Side-chain changes in a minibinder against a Bifidobacterium response regulator

The target is a response regulator protein from Bifidobacterium, with the sequence MITIGIVDNDRFALPMLDMPLTDIPGPEICRRVRAASADIVVLGITSYSLDHYRQLAIDAGAQGLIAKSVTPKELAEAMRNVLVRPFPGFPTTEQAHGSIVSASARRSRTLSKREREVLGLYADNYSTAEIAERLGIADSTVSVVVRHAKVKLDVAARSEAVRVFRALY

The starting design is a 74-residue minibinder, with the sequence MREKYIRKAEEVMKRLREALKKSNKVKMDVDVTSEEMRDIVIDGIAQVALDYFRKYPGSGYVFITFREVPEDNN

Backbone model:
């Protein structure tokens, strides 16, 4: 018996967000499926650069990633191959499940909305006091948000967090 | 024998196309009795899935499982 699930961007609820700007919902759906199952094999498919989305697919718990430009024969072969073993550099279903379950406290490097706002303002050369005033929060609250972001990004310094943020967002 | 597998794949393809017209989240179970049948059915599924994914820019995911069943699913 084969069970096949197909998930694309949610066009019924948010059809305008089915555009490239909304690719984040796909990886989050994948991450939730992966967290719930160590057995389901996940193959990502994208119209964007494979280099751009490779790490997102890995972090979401996929076993492979393929371009939408492939032929149907190539997709069929990829589906058969990924059932036997992951693509080079991708985790097994068991490794990906274990990693996502173990890393839940780290939040899989996904920054919260507030964390992105704060790091974005530092990237634009705002001071801590200016950020605090702009967001209507205490200076100490800005510092806490930065600390949480540094933990999620696995960096020791705010400047490193800003650099990583600019590379990811 | 192969003709029977092709007709099964065509049935599966029709079902998948109809389901994808109604939803961007589809789950479908297909009974297969041999490795040859599985491969022919996968070929059909790949055709329909790719036609669907190409309608829209962005990313998607295919979730695949095989289960041990009383039927021959080699």
């Amino acid at each position: 018996m084969i069970t096949i699930g197909i998930v694309d961007n949610d066009r019924f609820a948010l059809p305008m967000l089915d555009m490239p700007l909304t690719d984040i919902p796909g990886p989050e759906i994948c991450r939730r499926v992966r967290a719930a199952s160590a057995d389901i094999v996940v193959l990502g498919i994208t119209s964007y650069s494979l280099d751009h989305y490779r790490q997102l697919a890995i972090d979401a718990g996929a076993q492979g990633l393929i371009a939408k430009s492939v032929t149907p024969k190539e997709l069929a072969e990829a589906m058969r191959n990924v059932l036997v073993r992951p693509f080079p550099g991708f985790p097994t279903t068991e490794q990906a499940h274990g990693s996502i379950v173990s890393a839940s406290a780290r939040r899989s490097r996904t920054l919260s909305k507030r964390e992105r706002e704060v790091l974005g303002l530092y990237a634009d050369n705002y001071s801590t006091a200016e950020i605090a005033e702009r967001l209507g929060i205490a200076d100490s609250t800005v510092s806490v948000v930065v600390r949480h972001a540094k933990v999620k990004l696995d960096v020791a310094a705010r400047s490193e967090a800003v650099r990583v943020f600019r590379a990811l967002y | 024998m192969r003709e029977k597998y092709i007709r099964k794949a065509e049935e599966v393809m029709k079902r998948l196309r109809e389901a994808l017209k109604k939803s961007n989240k589809v789950k479908m179970d297909v009974d297969v009795t041999s490795e040859e049948m599985r491969d022919i059915v996968i070929d059909g599924i790949a055709q329909v899935a790719l036609d669907y994914f190409r309608k829209y820019p962005g990313s998607g995911y295919v979730f695949i499982t095989f289960r041990e069943v009383p039927e021959d699913n080699n």

Every structure and effect reported here rests on a computed prediction of the interface, not on measurement.

Against the target, V62L makes for an essentially unchanged binder in the prediction. Val62, in the binder's second strand, forms a backbone hydrogen bond with target Leu43. Leucine keeps this bond and adds side-chain contacts with target Ile6, Leu43, Leu75 and Met79. The extra hydrophobic packing brings no evident benefit, and the starting design remains the incumbent, the best design so far.

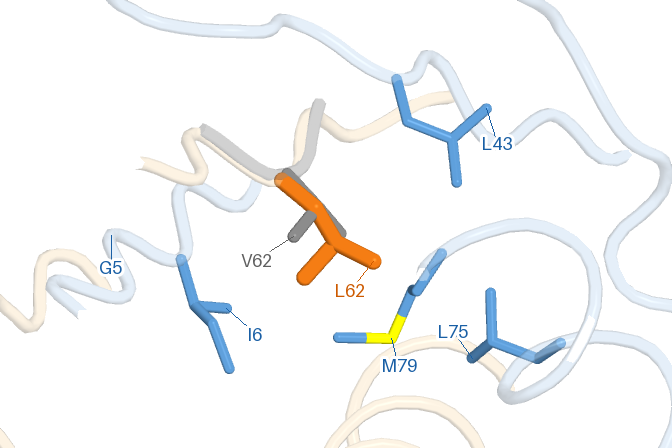
V62L beside target Ile6, Leu43, Leu75 and Met79, with the old side chain gray, the new one orange and the target's residues blue. Here and below, any dashes link polar atoms that lie close in one sampled model; the text follows the consensus of the predictions, so the two can differ.

The variant with V30I, Y61L and R67V is predicted to bind the target worse. In the binder's first strand, Ile30 adds packing against target Ile2. In the second, Leu61 reaches target Gly26 and Ile29, whereas tyrosine covers Gly26, Pro27, Cys30, Val42 and Gly44, and Val67 loses the backbone bond to target Met1. Either loss could outweigh the gain.

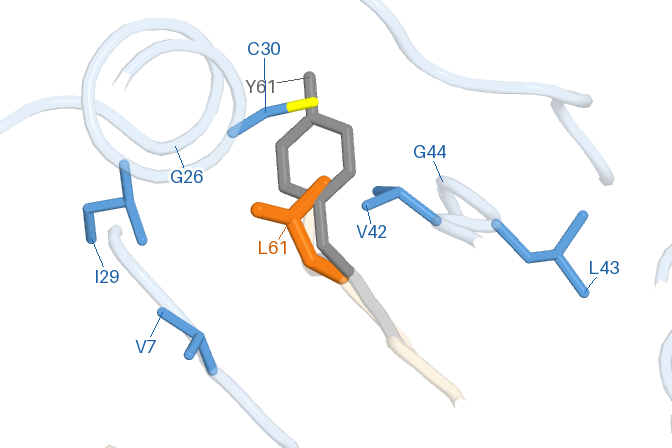
Y61L with target Val7, Gly26, Ile29, Cys30 and Val42.

Swapping in Y52H, S59N and R67H is expected to leave an equally good binder. His52, in the binder's second helix, still rests against target Asp8. Its loop residue Asn59 keeps a hydrogen bond to target Thr46 and gains contacts with Asn9, Tyr48 and Tyr53, while binder His67 adds a hydrogen bond to target Thr3. These polar additions may only repay the cost of displacing water, and they are not kept.

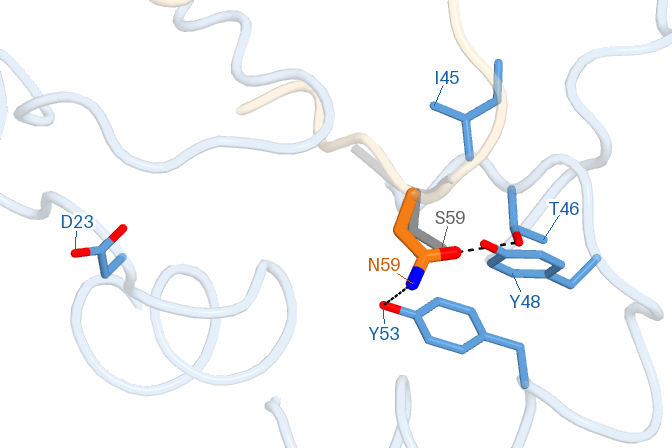
S59N with target Thr46, Tyr48 and Tyr53.

The next variant combines M1S, N24S and Q47E. Predicted affinity for the target improves. Binder position 1 has no steady target contact in either form. In a binder loop, Ser24 retains the backbone pairing with target Asp8 but gives up asparagine's additional bond to it and the contact with target Arg11. In the second helix, Glu47 only grazes target Pro72, against which glutamine packs. These reduced contacts do not explain the gain, and all three changes pass together into the new incumbent.

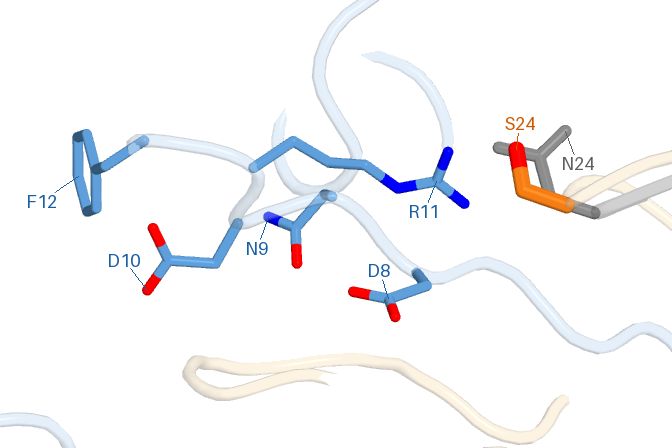
N24S with target Asp8, Asn9 and Arg11.

With G58E, the modelled binder is likely looser than the incumbent. The backbone of Gly58, in the loop before the binder's second strand, bonds to target Ser47 and Lys68. Glutamate loses these bonds and merely brushes target Arg11 and Tyr48, which suggests that the loop, as it sits here, accommodates it poorly.

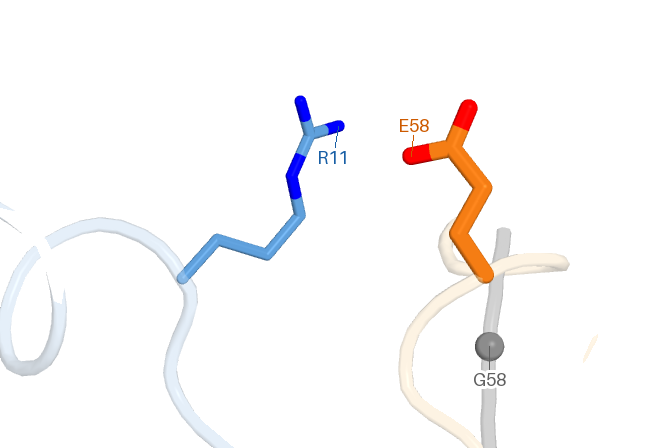
G58E near target Arg11, with the old binder laid onto the new pose.

Against the target, R38A makes for a binder of much the same predicted strength. Arg38, in the binder's second helix, lies against target Ile2, which alanine hardly reaches. Binder Ser59 meanwhile picks up target Tyr53. The long side chain appears dispensable, but the incumbent stands.

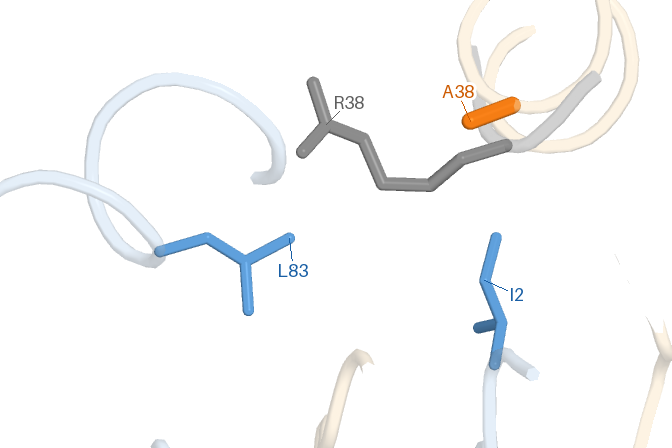
R38A with target Ile2 and Leu83.

The variant carrying D43I, Y61S and T65H is computed to bind worse. In the binder's second helix, Ile43 trades a salt bridge with target Arg80 for contact with Ala76. Binder Ser61 bonds to target Asn9 but cannot replace the broad packing of the tyrosine ring, and binder His65 no longer packs against target Thr3. The lost charge pair and ring are both plausible causes, though neither is tested alone.

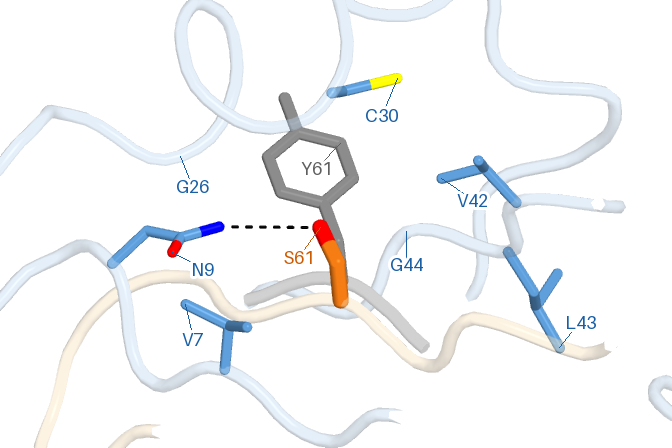
Y61S with target Val7, Asn9, Gly26, Cys30 and Val42.

Swapping in I64V is predicted to leave a far stronger binder. Ile64, in the binder's second strand, packs against target Ile4, Met79 and Leu83 and pairs with the backbone of Val41. Valine pairs with target Ile4 instead, and the pose shifts. Binder Gly60, Val62, Val64 and Phe66 now bond along the backbone of target Asp8, Ile6, Ile4 and Ile2, taking over from the binder's first strand and the loop before it. The second helix gains contacts with target Arg80 and Lys68. The benefit probably comes from this rearrangement more than from the local removal of one carbon, and the variant becomes the incumbent.

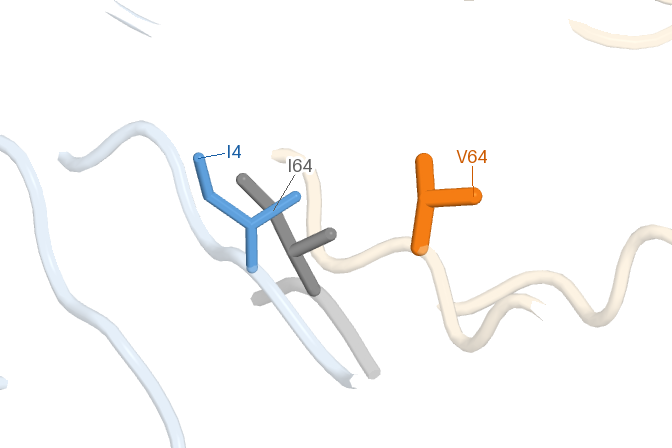
I64V with target Ile4, the old binder superposed on the new pose.

D39E, V62T and F63L come next. Predicted affinity falls sharply. In the binder's second helix, Glu39 loses aspartate's hold on target Arg80. Binder Thr62 leaves target Ile6 to bond with Asp8, Ile45 and Lys68, and binder Leu63 meets target Ile29 and Cys30 in place of the ring's partners Gly5, Val7, Val33 and Ile40. The second strand thus moves off its pairing, although no single change can be blamed.

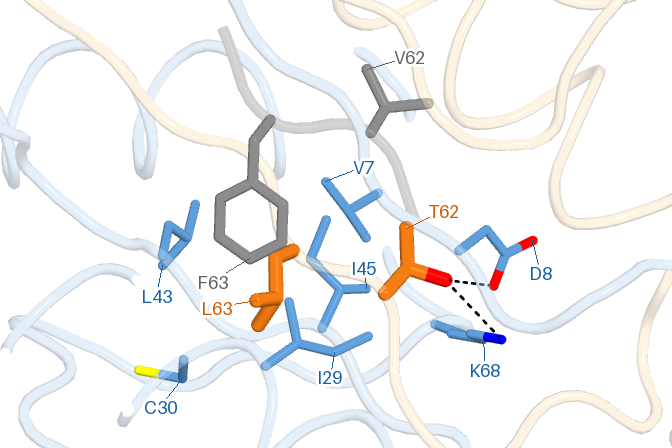
F63L and V62T with target Asp8, Ile29, Cys30, Ile45 and Lys68, the old binder laid onto the new pose.

With E47Q, the modelled binder is likely far looser than the incumbent. Restoring glutamine restores packing against target Pro72, but the pose shifts: binder Ser24 pairs with target Asp8 again, and the second helix loses contacts with target Arg80 and Lys68. Binder Glu47 therefore matters in this background, for a reason its slight contact does not reveal.

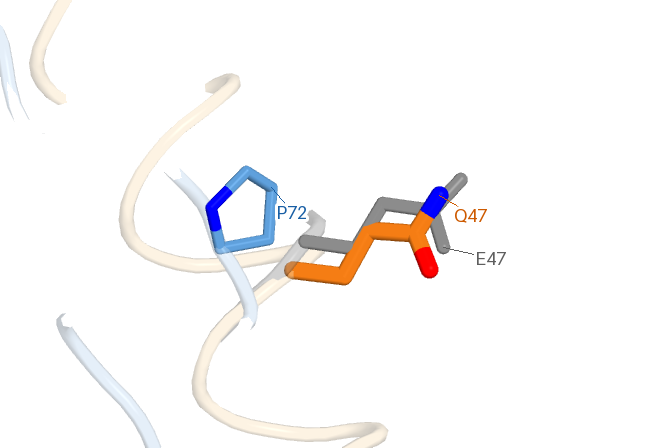
E47Q with target Pro72.

Against the target, F66I makes for a binder predicted to be about as good. Both residues, late in the binder's second strand, pair with the backbone of target Ile2. This main-chain bond apparently needs no aromatic ring, though the incumbent retains phenylalanine.

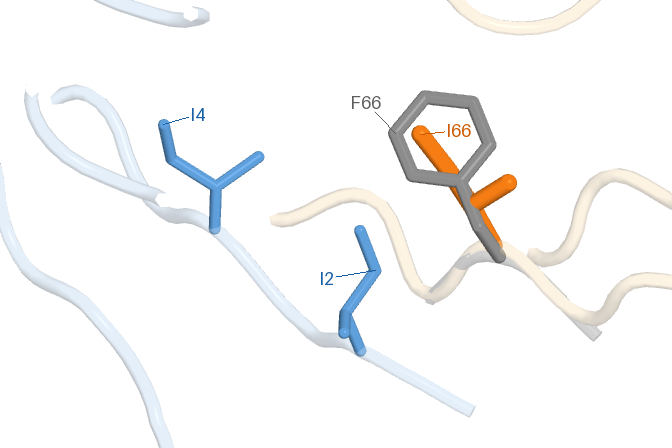
F66I with target Ile2 and Ile4.

The variant with R38K, G60A and V62E is expected to bind far worse. It adopts a different pose, in which binder Lys38 rests on target Ile2 and binder Ala60 and Glu62 abandon their backbone pairing with target Asp8 and Ile6. The glutamate forms a salt bridge with target Lys68 but also lies close to the like charge of Asp8. Both the repulsion and the lost pairing may contribute.

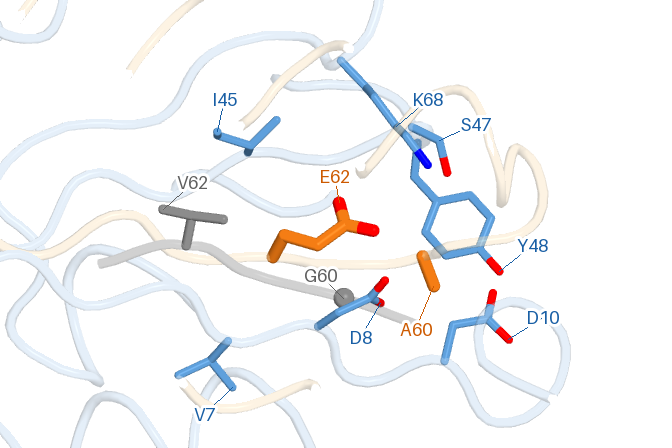
V62E and G60A with target Asp8, Ile45, Tyr48 and Lys68, the old binder overlaid on the new pose.

Swapping in R38L, R54K and Y61F is predicted to leave a much weaker binder. In the binder's second helix, Leu38 packs against target Ile2, while Lys54 keeps arginine's bond to the backbone of target Val70 but not that to Lys68. Binder Phe61 moves from packing against target Val7 and Ile29 to the patch that tyrosine occupies in the starting design. The ring touches more residues there, so the drift toward the earlier pose is a likelier cause than poor packing.

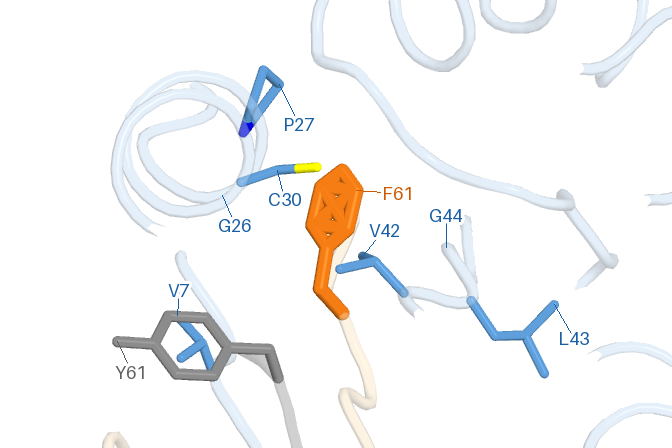
Y61F with target Gly26, Pro27, Cys30 and Val42, the old binder laid onto the new pose.

The next change is G58Y. Computed affinity is maintained, and the incumbent stays. Tyrosine preserves the hydrogen bond from the binder's loop backbone to target Asp8. Glycine is thus not essential in this pose, which differs from the one in which glutamate is tried above.

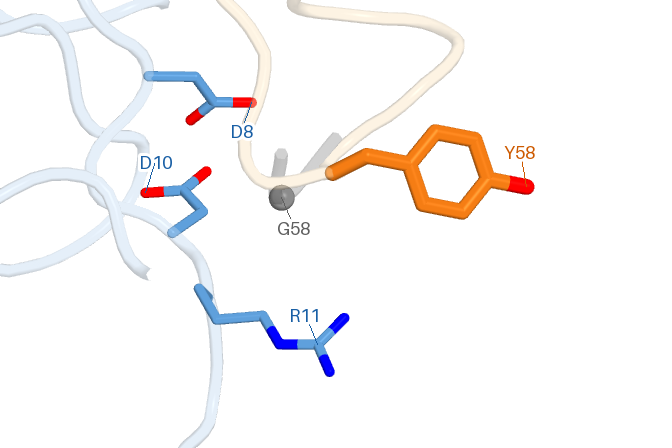
G58Y with target Asp8, Asp10 and Arg11.

With V62M, the binder is predicted to be far looser than the incumbent. Methionine reaches target Leu75 and Met79, and its backbone pairs with target Leu43 instead of Ile6, which binder Val26 reclaims. Leucine makes similar contacts at no cost in the starting design. A longer hydrophobic side chain may therefore suit the earlier pose and draw the binder back to it.

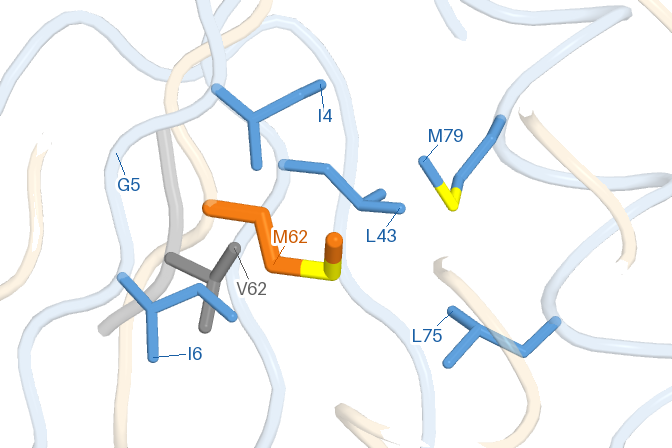
V62M with target Ile6, Leu43, Leu75 and Met79, the old binder superposed on the new pose.

Against the target, R67M makes for a much worse binder in the prediction. At the end of the binder's second strand, methionine keeps arginine's packing against target Met1 and adds a backbone bond to it. However, the first strand returns to the target, and contacts with target Arg80 and Lys68 are lost. The shift probably costs more than the new bond provides.

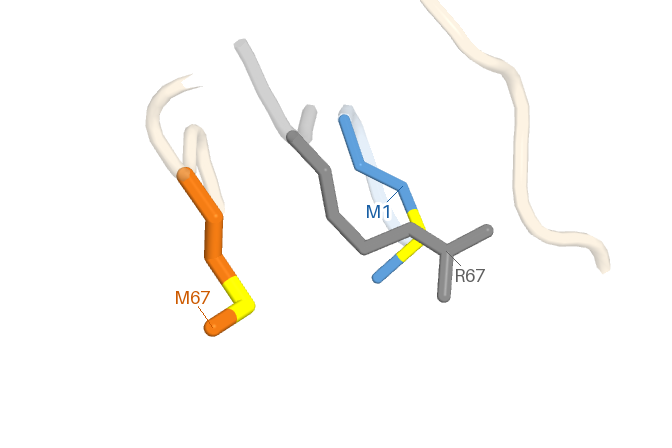
R67M with target Met1, the old binder overlaid on the new pose.

The variant combining L50M, R54L and G60N is expected to bind about equally. In the binder's second helix, Met50 still covers target Val70, Pro72 and Leu75, while Leu54 cannot make arginine's bonds to the backbone of target Lys68 and Val70. Binder Asn60 keeps the pairing with target Asp8 and adds a side-chain bond to it. Gains and losses may cancel, and the changes are not carried forward.

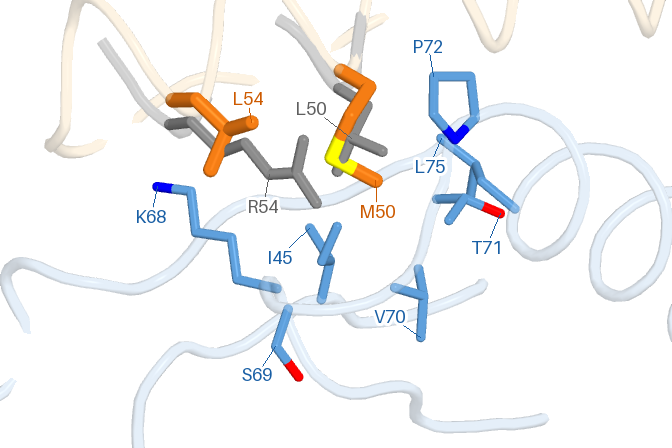
L50M and R54L with target Ile45, Lys68, Val70, Pro72 and Leu75.

With K25N, the modelled binder is likely much looser than the incumbent. Lys25, in the binder's first strand, only skims target Asp23, and asparagine has equally faint contact with target Ile6, Val7 and Asp8. The pose nevertheless shifts, returning binder Val26 to target Ile6 and drawing binder Leu50 and Arg54 away from packing against target Lys68. The local contacts do not explain why.

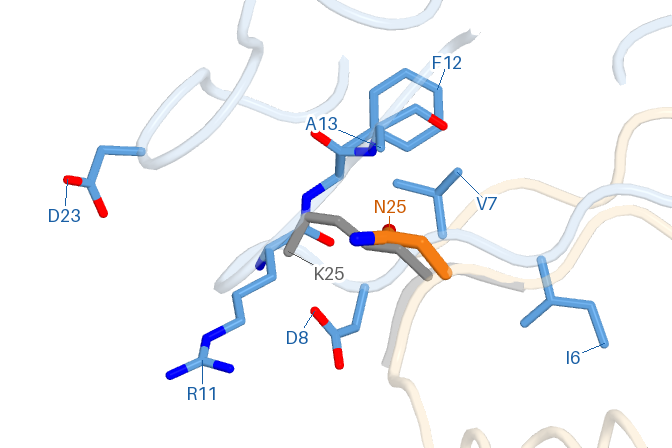
K25N with target Ile6, Val7, Asp8 and Asp23.

The best design overall carries M1S, N24S, Q47E and I64V. It has a confidently modelled interface and is predicted to bind far better than the start. Its sequence is SREKYIRKAEEVMKRLREALKKSSKVKMDVDVTSEEMRDIVIDGIAEVALDYFRKYPGSGYVFVTFREVPEDNN

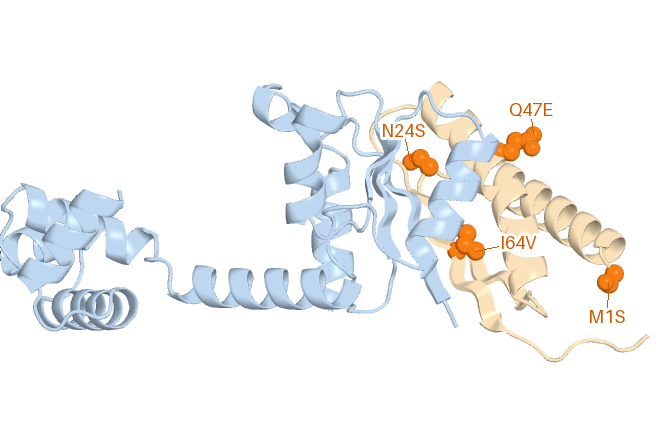
The whole final complex, with the target pale blue, the binder pale orange and the side chains that differ from the start as orange spheres.

The predictions favor a binder that holds this target with one strand and one helix. Binder positions 60, 62, 64 and 66 pair with the target backbone from Asp8 to Ile2, with the compact, branched valine preferred at 62 and 64. Between them, the binder's aromatic Tyr61 and Phe63 cover target Val7, Ile29, Val33 and Ile40. On the helix, hydrophobic Ile42, Ala46, Leu50 and Phe53 meet a target surface that includes Ile45, Pro72, Leu75, Ala76 and Met79. Binder Asp39 and Asp43 engage target Arg80, and binder Arg54 bonds to the backbone of target Lys68 and Val70.

The predictions also favor keeping binder Lys25, Glu47 and Arg67, charged residues with modest contacts whose tested replacements each upset the pose, whereas tyrosine at 58 and isoleucine at 66 are tolerated. They disfavor methionine at 62 and, on the weaker evidence of combined changes, polar residues at 62 and the loss of either ring at 61 or 63. Above all, they disfavor changes that return the binder's first strand to the target in place of the second, even when the new side chain gains contacts of its own.